Engineer: How does a nanobody grip a largely helical surface crowded with both positive and negative side chains, all of them already well served by water? The target is a bacterial nuclear transport factor 2 family protein, possibly one domain of it.

Target sequence: MTEDEARSFAADWIEAWNSHDLDRIMTHYAEDLVLVSPIAAQLLNDPAGIVRGKDSLREYFQKGLNAFPQLRFDLIEVMRGLSSIVLYYKNQKGTKSGEFMELNPQRKITRVVANYSA

Starting nanobody: DVQLQASGGGSVQAGGSLRLSCVASQNIFSFHYMGWYRQVPGSQRERVALILKSITDYAGSVEGRFTISRDNAKNSIYLQMNNLKPEDSAVYYCRAKGRNPYWGQGTQVTVSS

This is the structural model for those sequences.
């Protein structure tokens, strides 16, 4: 993944979330994705915080958009791996997030590990 | 105002193919995405396929059988539907989303067993 491709992916992901358009958000994810997040643990009342598959992810994201109707992300930086990226961004309250994402060859997210500032 | 004209629906036997077309009244490059949705009576419209600048996305029930494509010069998107099943029968709607959403008129697809 080139630097320009990673930057474009990150920009599109941020714009999708800031539009609150769930259909657009979901286009970034593979059918077999796995997400791990402390927010998922909290909103789903499941201490493992694991979401598997696109249907379950859609339900989780809908709960997040409902719980945070003012949700807005500002991209700080995108960092590249071999087949992965990390998105570093802040939300409307100034909380910073480091979100690790593995990507398949079709540029769909297959694994997410979400991390938040203290 | 954006107008979307959908066509290509019809009746086919199970296992058959159809190709839907949607022509926009303006340049489609400016939309964030376009796509196809479908609706059976009594249900909400469901996403079938979306096309963004560099990404396509499909509902799981159609992946591997349907292909969305775009021709910017013709301001058009297409849906190639192969190996059709009776559960694919629905009214199919073209959608374009920029700042605002726009919907085309539906085109009926009927798949008989």
């Amino acid at each position: 993944m080139t630097e320009d491709e990673a930057r474009s992916f990150a920009a599109d992901w941020i714009e999708a979330w800031n539009s609150h358009d769930l259909d657009r958000i979901m286009t970034h994810y593979a059918e077999d994705l796995v997400l791990v997040s402390p927010i998922a643990a909290q909103l789903l009342n499941d201490p493992a915080g694991i979401v598997r598959g696109k249907d379950s992810l859609r339900e989780y994201f809908q709960k997040g958009l409902n719980a945070f109707p003012q949700l807005r992300f500002d991209l700080i930086e995108v960092m590249r791996g071999l087949s992965s990226i990390v998105l570093y961004y802040k939300n409307q309250k100034g909380t910073k997030s480091g979100e690790f994402m593995e990507l398949n060859p079709q540029r769909k997210i297959t694994r997410v590990v979400a991390n938040y500032s203290a | 105002d954006v107008q979307l004209q959908a066509s290509g629906g019809g009746s086919v036997q199970a296992g058959g193919s159809l190709r839907l077309s949607c022509v926009a009244s303006q340049n489609i490059f400016s939309f964030h995405y376009m796509g196809w949705y479908r609706q059976v009576p009594g249900s909400q419209r469901e996403r079938v396929a979306l096309i963004l600048k560099s990404i396509t996305d499909y509902a799981g029930s159609v992946e591997g059988r349907f292909t969305i494509s775009r021709d910017n010069a013709k301001n058009s998107i297409y849906l190639q539907m192969n190996n059709l099943k009776p559960e694919d029968s629905a009214v199919y709607y073209c959608r374009a989303k920029g700042r605002n959403p726009y919907w085309g008129q539906g085109t009926q697809v009927t798949v008989s067993s």

Analyst: It has to repay the cost of displacing that water, by pairing charges and fitting against their carbon stems. Every structure and outcome here is predicted, with no binding measurements behind it. Numbering is sequential along each chain, not an antibody scheme.

Engineer: In the binder's CDR2, Leu50 rests against target Asp23 and Thr27, while Asp57 touches Thr27 and forms salt bridges with Lys54 and Lys108. Do Leu50→Val and Asp57→Thr help or hurt?

Analyst: They hurt badly in the prediction, leaving no reliable pose. Shortening the leucine or removing the charge could each be responsible.

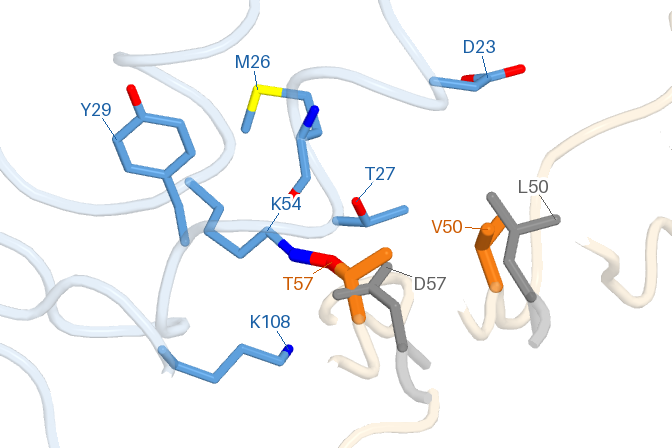
Leu50→Val and Asp57→Thr near target Asp23, Thr27, Lys54 and Lys108, with old side chains gray, new ones orange and target residues blue. These views use one predicted model apiece and draw its polar contacts as dashes; only those that persist from model to model count as bonds in the text.

Engineer: Binder His32, in CDR1, hydrogen-bonds to and lies against target Arg24. Ile55, in CDR2, touches target Lys108. Are His32→Trp and Ile55→Leu neutral together?

Analyst: No, they are predicted to be beneficial, and this becomes the parent sequence. Trp32 loses the hydrogen bond but covers Ser19 and Arg24, Leu55 meets His28 and Arg107, and binder Lys97 gains a salt bridge to target Asp21. Broader packing may explain it, though the credit can't be divided.

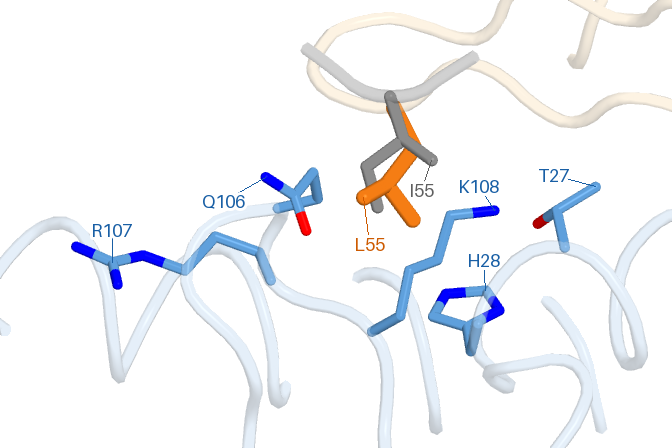
Ile55→Leu beside target His28, Arg107 and Lys108.

Engineer: Next to that tryptophan, binder Tyr33 hydrogen-bonds to target Asp21 and packs against Asp21 and Arg24. True or false: Trp32→Tyr with Tyr33→Lys weakens binding.

Analyst: True, it is predicted to be much weaker, with no dependable docking. Lysine could in principle pair with Asp21, but it lacks a ring and might repel Arg24. Position 32 also loses surface.

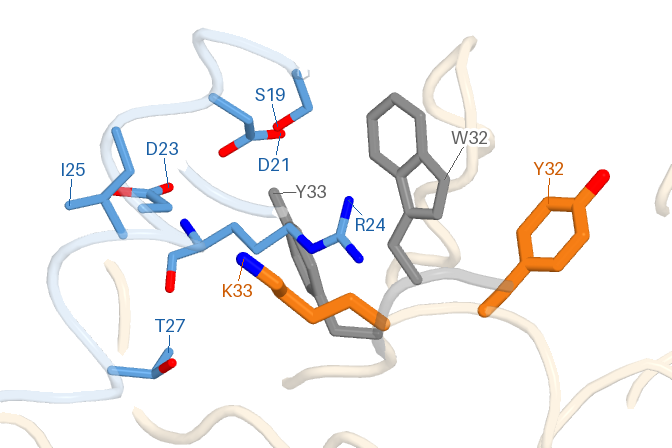
Trp32→Tyr and Tyr33→Lys laid onto the earlier design's pose, near target Ser19, Asp21 and Arg24.

Engineer: Binder Ser30, in CDR1, has no steady target contact, and Ser54, in CDR2, only grazes target Asp12. After Ser30→Thr and Ser54→Leu, does binding go down?

Analyst: No, predicted binding goes up, and both mutations are kept. Thr30 still has no lasting contact, while Leu54 settles against Ser8 and Asp12. That added packing is the likelier cause, though this pair doesn't isolate it.

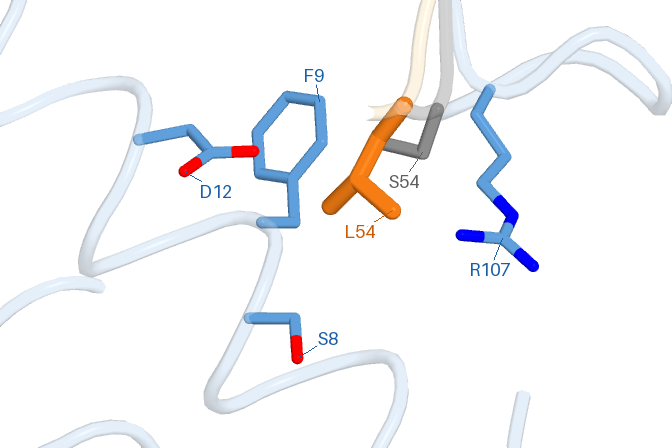
Ser54→Leu beside target Ser8, Phe9 and Asp12.

Engineer: Binder Tyr33 and CDR3's Lys97 both hold target Asp21. Do Tyr33→Leu and Lys97→Arg make the nanobody stick better?

Analyst: No, modelled binding is far worse, and the pose becomes uncertain. Arginine keeps the charge, so I suspect the loss of tyrosine's ring and hydroxyl, but arginine's bulk could also matter.

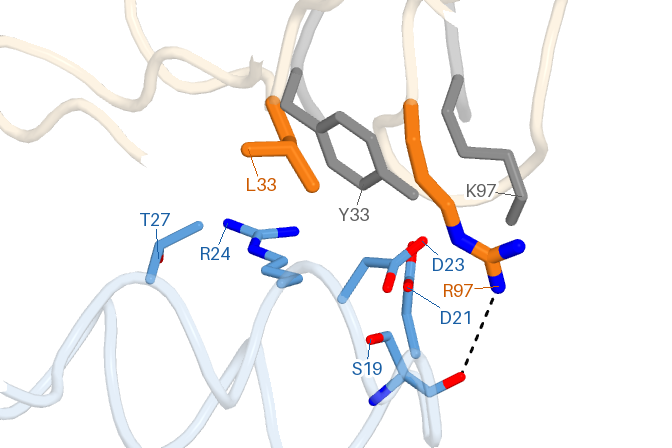
Tyr33→Leu and Lys97→Arg near target Asp21, Asp23 and Arg24.

Engineer: Binder Thr56, in CDR2, makes a backbone hydrogen bond to target Lys108. What does Thr56→Ile do to the strength of the complex?

Analyst: It weakens the modelled complex. The backbone bond survives, so contacts don't explain the drop. Perhaps a larger, greasy side chain suits this spot in the loop less well.

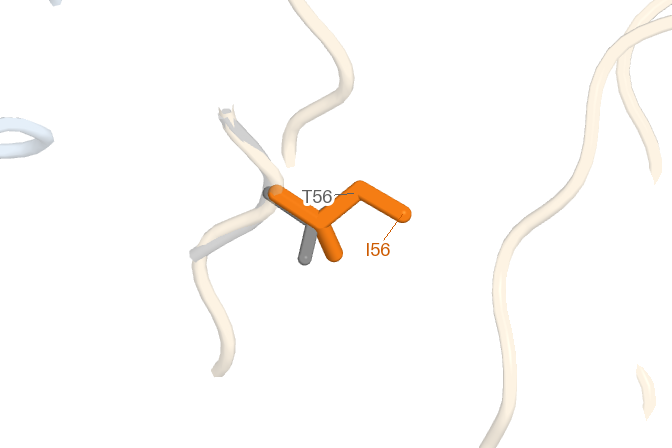
Thr56→Ile, with no target residue close enough to be drawn.

Engineer: Binder Asp57 bridges target Lys54 and Lys108, and its neighbor Tyr58 just brushes target Glu31. Do Asp57→Glu and Tyr58→Arg help or hurt?

Analyst: They are predicted to hurt severely, and no convincing pose emerges. Keeping a negative charge at 57 isn't enough here. Glutamate may overreach, or Arg58 may bring unwelcome positive charge toward the lysines.

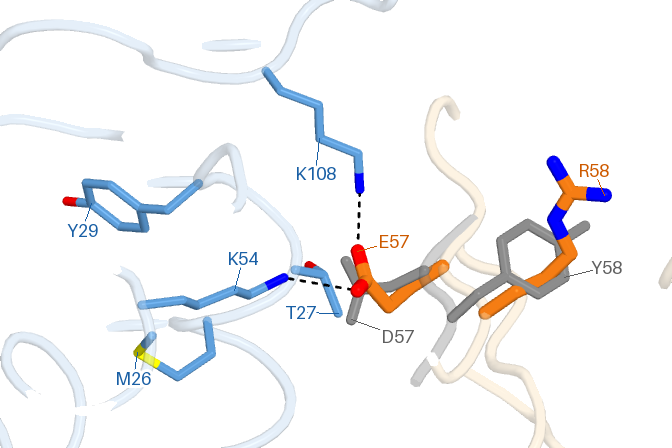
Asp57→Glu and Tyr58→Arg near target Thr27, Lys54 and Lys108.

Engineer: Binder Phe29, in CDR1, makes no consistent contact with the target. Is Phe29→Leu neutral for binding?

Analyst: No, it is computed to be beneficial and joins the parent sequence. Leu29 has no steady contact either, so any explanation is indirect, perhaps a change in how CDR1 sits.

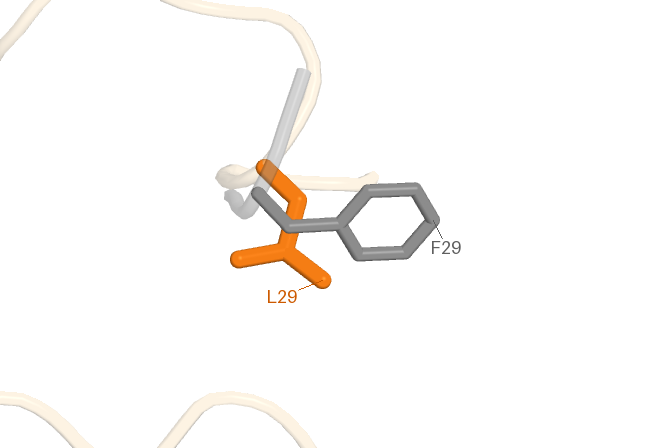
Phe29→Leu, with no target residue near enough to show.

Engineer: Binder Leu55 now lies against target His28, Arg107 and Lys108, and Tyr33 still engages Asp21 and Arg24. True or false: Tyr33→Val with Leu55→Ser makes a weaker binder.

Analyst: True, far weaker by prediction, with no trustworthy placement. Both side chains shrink, probably stripping packing from separate patches at once.

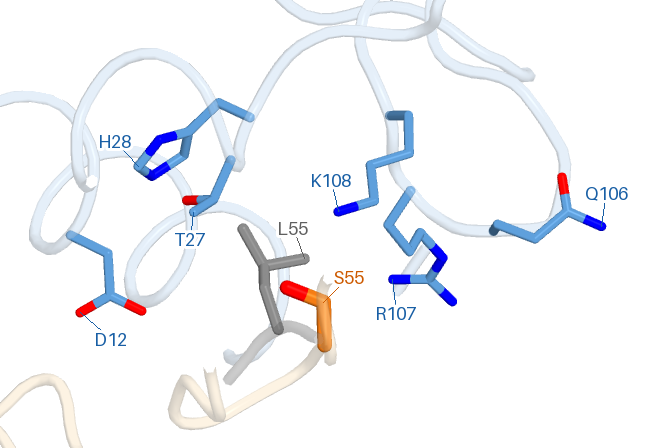
Leu55→Ser near target His28, Arg107 and Lys108.

Engineer: Binder Leu52, in CDR2, leans on target Thr27. Does binding go down after Leu52→Gly?

Analyst: No, it goes up in the prediction, so the glycine is carried forward. Gly52 has no steady target contact, so the gain isn't from anything it touches. Removing bulk or freeing the backbone may let the rest of CDR2 seat better.

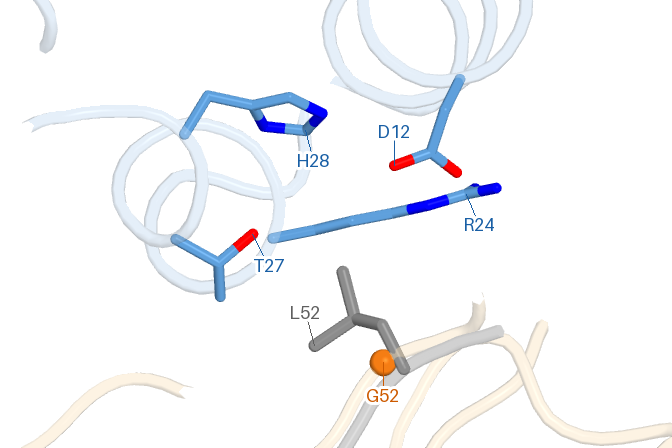
Leu52→Gly near target Arg24, Thr27 and His28.

Engineer: Binder Trp32 now covers target Ser19, Asp21 and Arg24, while Leu55 keeps its patch at His28, Arg107 and Lys108. Do Trp32→His and Leu55→Arg improve the grip?

Analyst: No, they make predicted binding worse. Arg55 forms a salt bridge with Asp12, hydrogen-bonds to His28 and packs against Thr27 and His28. But His32 touches only Arg24, and binder framework Arg47 loses a salt bridge to target Asp23. The new polar contacts apparently don't cover the losses.

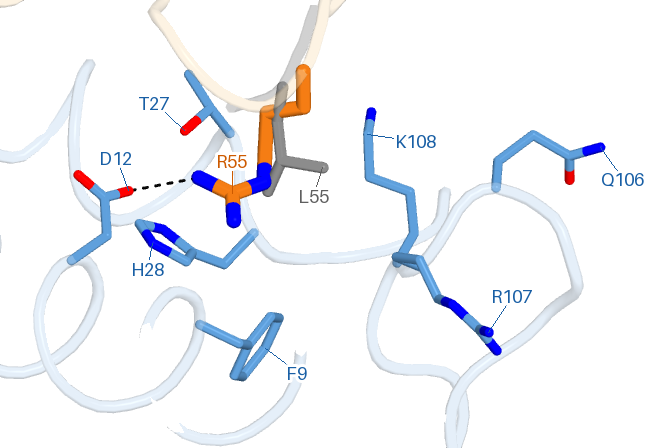
Leu55→Arg among target Asp12, Thr27, His28 and Arg107.

Engineer: Back at target Asp21, binder Tyr33 supplies a hydrogen bond and Lys97 a salt bridge. What do Tyr33→Thr and Lys97→Thr do to the complex?

Analyst: They weaken it greatly in the model, which finds no secure pose. Threonine has a hydroxyl but is probably too short to replace either partner.

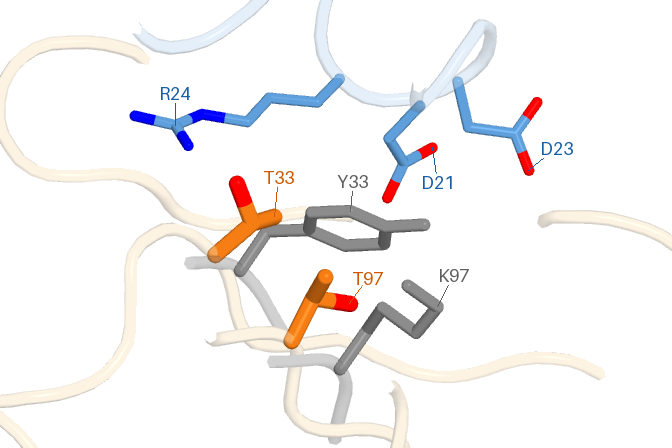
Tyr33→Thr and Lys97→Thr near target Asp21, Asp23 and Arg24.

Engineer: Binder Lys53, in CDR2, pairs with target Glu15 but sits near the like-charged Arg24, which Tyr33 touches along with Asp21. Do Tyr33→Asp and Lys53→Glu help or hurt?

Analyst: They hurt heavily in the prediction, and the docking is unresolved. Acids might suit Arg24, but they would also face Asp21 and Glu15, plausibly turning attraction into repulsion.

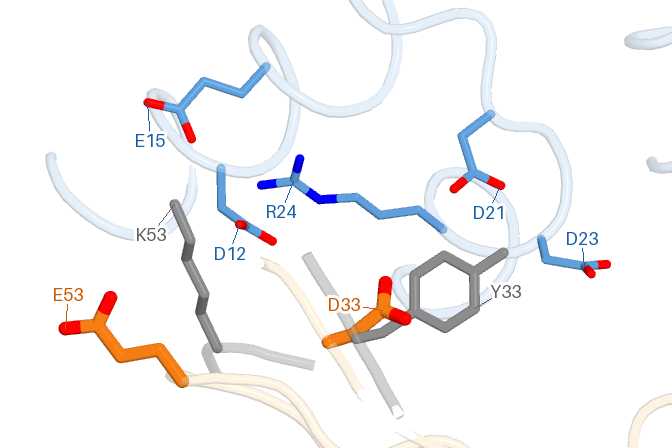
Tyr33→Asp and Lys53→Glu near target Glu15, Asp21 and Arg24.

Engineer: Are Trp32→His and Leu55→Gln neutral, given the parent's packing around target Arg24 and His28?

Analyst: No, they are predicted to be strongly detrimental. His32 again touches only Arg24, and Gln55 trades leucine's packing for a hydrogen bond to the backbone of Arg107. Binder Arg47 loses Asp23 and approaches the like-charged target Lys54. Since the arginine design also had His32, glutamine looks the poorer choice at 55.

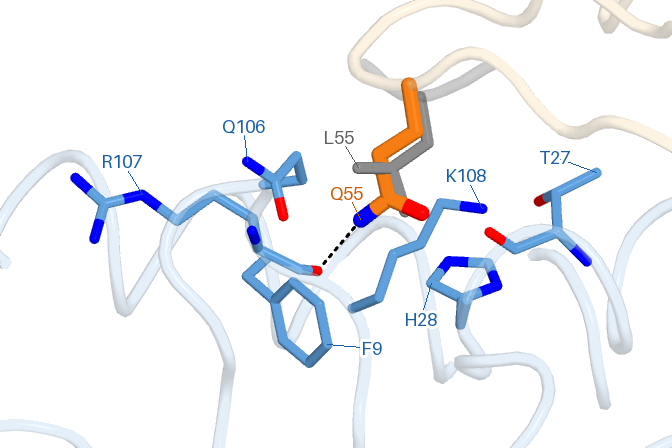
Leu55→Gln near target His28, Arg107 and Lys108.

Engineer: Binder Leu54 sits against target Ser8 and Asp12. True or false: Leu54→Tyr weakens binding.

Analyst: True, and the predicted loss is large. Tyr54 touches the same residues, but binder Arg47's salt bridge with target Asp23 disappears. The bigger ring may shift the whole nanobody.

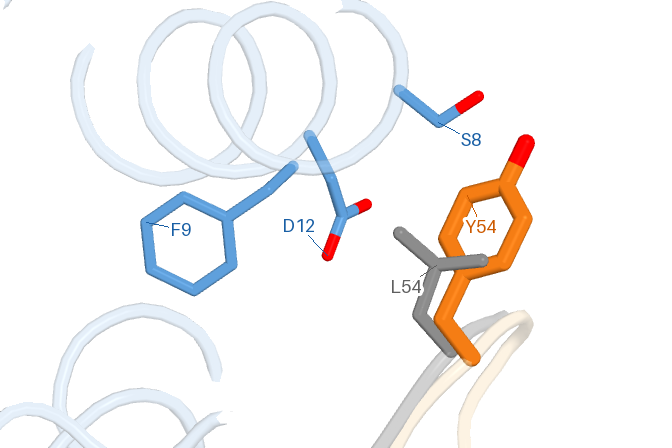
Leu54→Tyr beside target Ser8, Phe9 and Asp12.

Engineer: Binder Thr56 still has its backbone bond to target Lys108. After Thr56→Ser, does binding go down?

Analyst: No, predicted binding stays about level, and the parent sequence is retained. The bond persists, and binder Arg47 gains packing against target Asp23. Given the isoleucine result, a small hydroxyl-bearing side chain seems to suit this position.

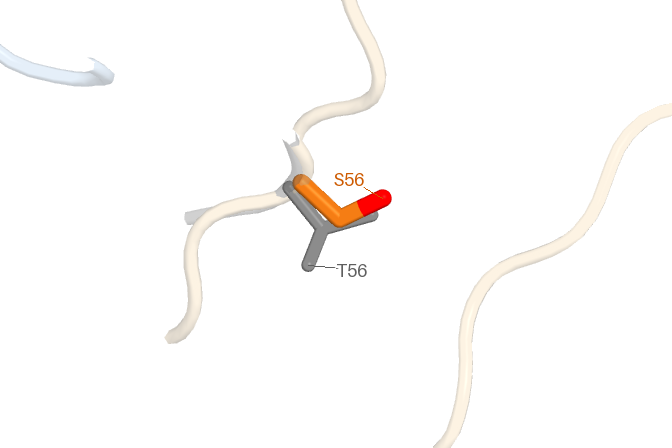
Thr56→Ser, with no target residue within drawing range.

Engineer: Does Leu54→Ser, at the contact with target Ser8 and Asp12, make the binder stick better?

Analyst: No, computed binding is much worse. Ser54 makes no steady contact, and binder Trp32 loses its packing on target Asp21. This reversal supports leucine's part in the earlier gain: serine seems too small, and tyrosine too bulky.

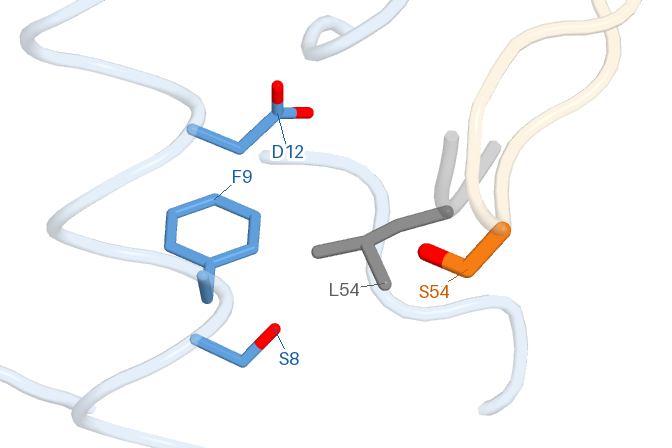
Leu54→Ser beside target Ser8, Phe9 and Asp12.

Engineer: Which design is best overall, and what does this target want?

Analyst: The one carrying Phe29→Leu, Ser30→Thr, His32→Trp, Leu52→Gly, Ser54→Leu and Ile55→Leu. It is predicted to bind far better than the start, with a confidently modelled interface.

Final sequence: DVQLQASGGGSVQAGGSLRLSCVASQNILTFWYMGWYRQVPGSQRERVALIGKLLTDYAGSVEGRFTISRDNAKNSIYLQMNNLKPEDSAVYYCRAKGRNPYWGQGTQVTVSS

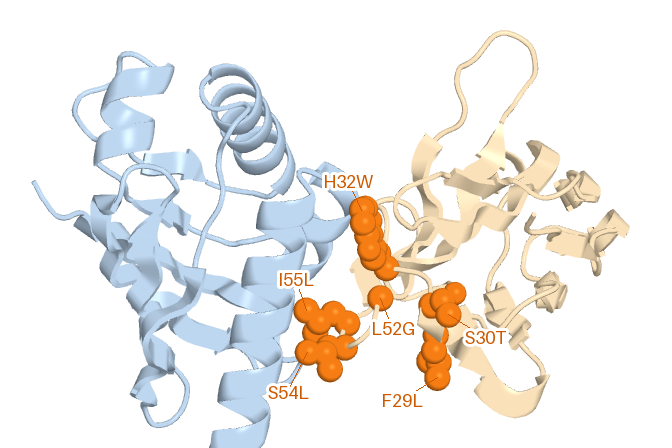
The whole final complex, with the target pale blue, the binder pale orange and side chains that differ from the start as orange spheres.

Analyst: The predictions favor aromatic rings at binder positions 32 and 33, with tryptophan and tyrosine covering target Asp21 and Arg24. They favor leucine at 54 against Ser8 and Asp12, and at 55 against His28, Arg107 and Lys108. Even this charged surface appears to reward well-fitted nonpolar packing.

Around that packing, the favored design pairs binder Lys97 with target Asp21, Lys53 with Glu15, and Asp57 with Lys54 and Lys108. Binder Tyr37, Arg47 and Leu50 gather at target Asp23. Glycine at 52, leucine at 29 and threonine or serine at 56 suit the loops, probably indirectly.

The predictions argue against serine or tyrosine at 54 and isoleucine at 56. They also discourage polar replacements at 55 and any replacement of Tyr33 or Asp57, although those were only ever changed alongside another residue.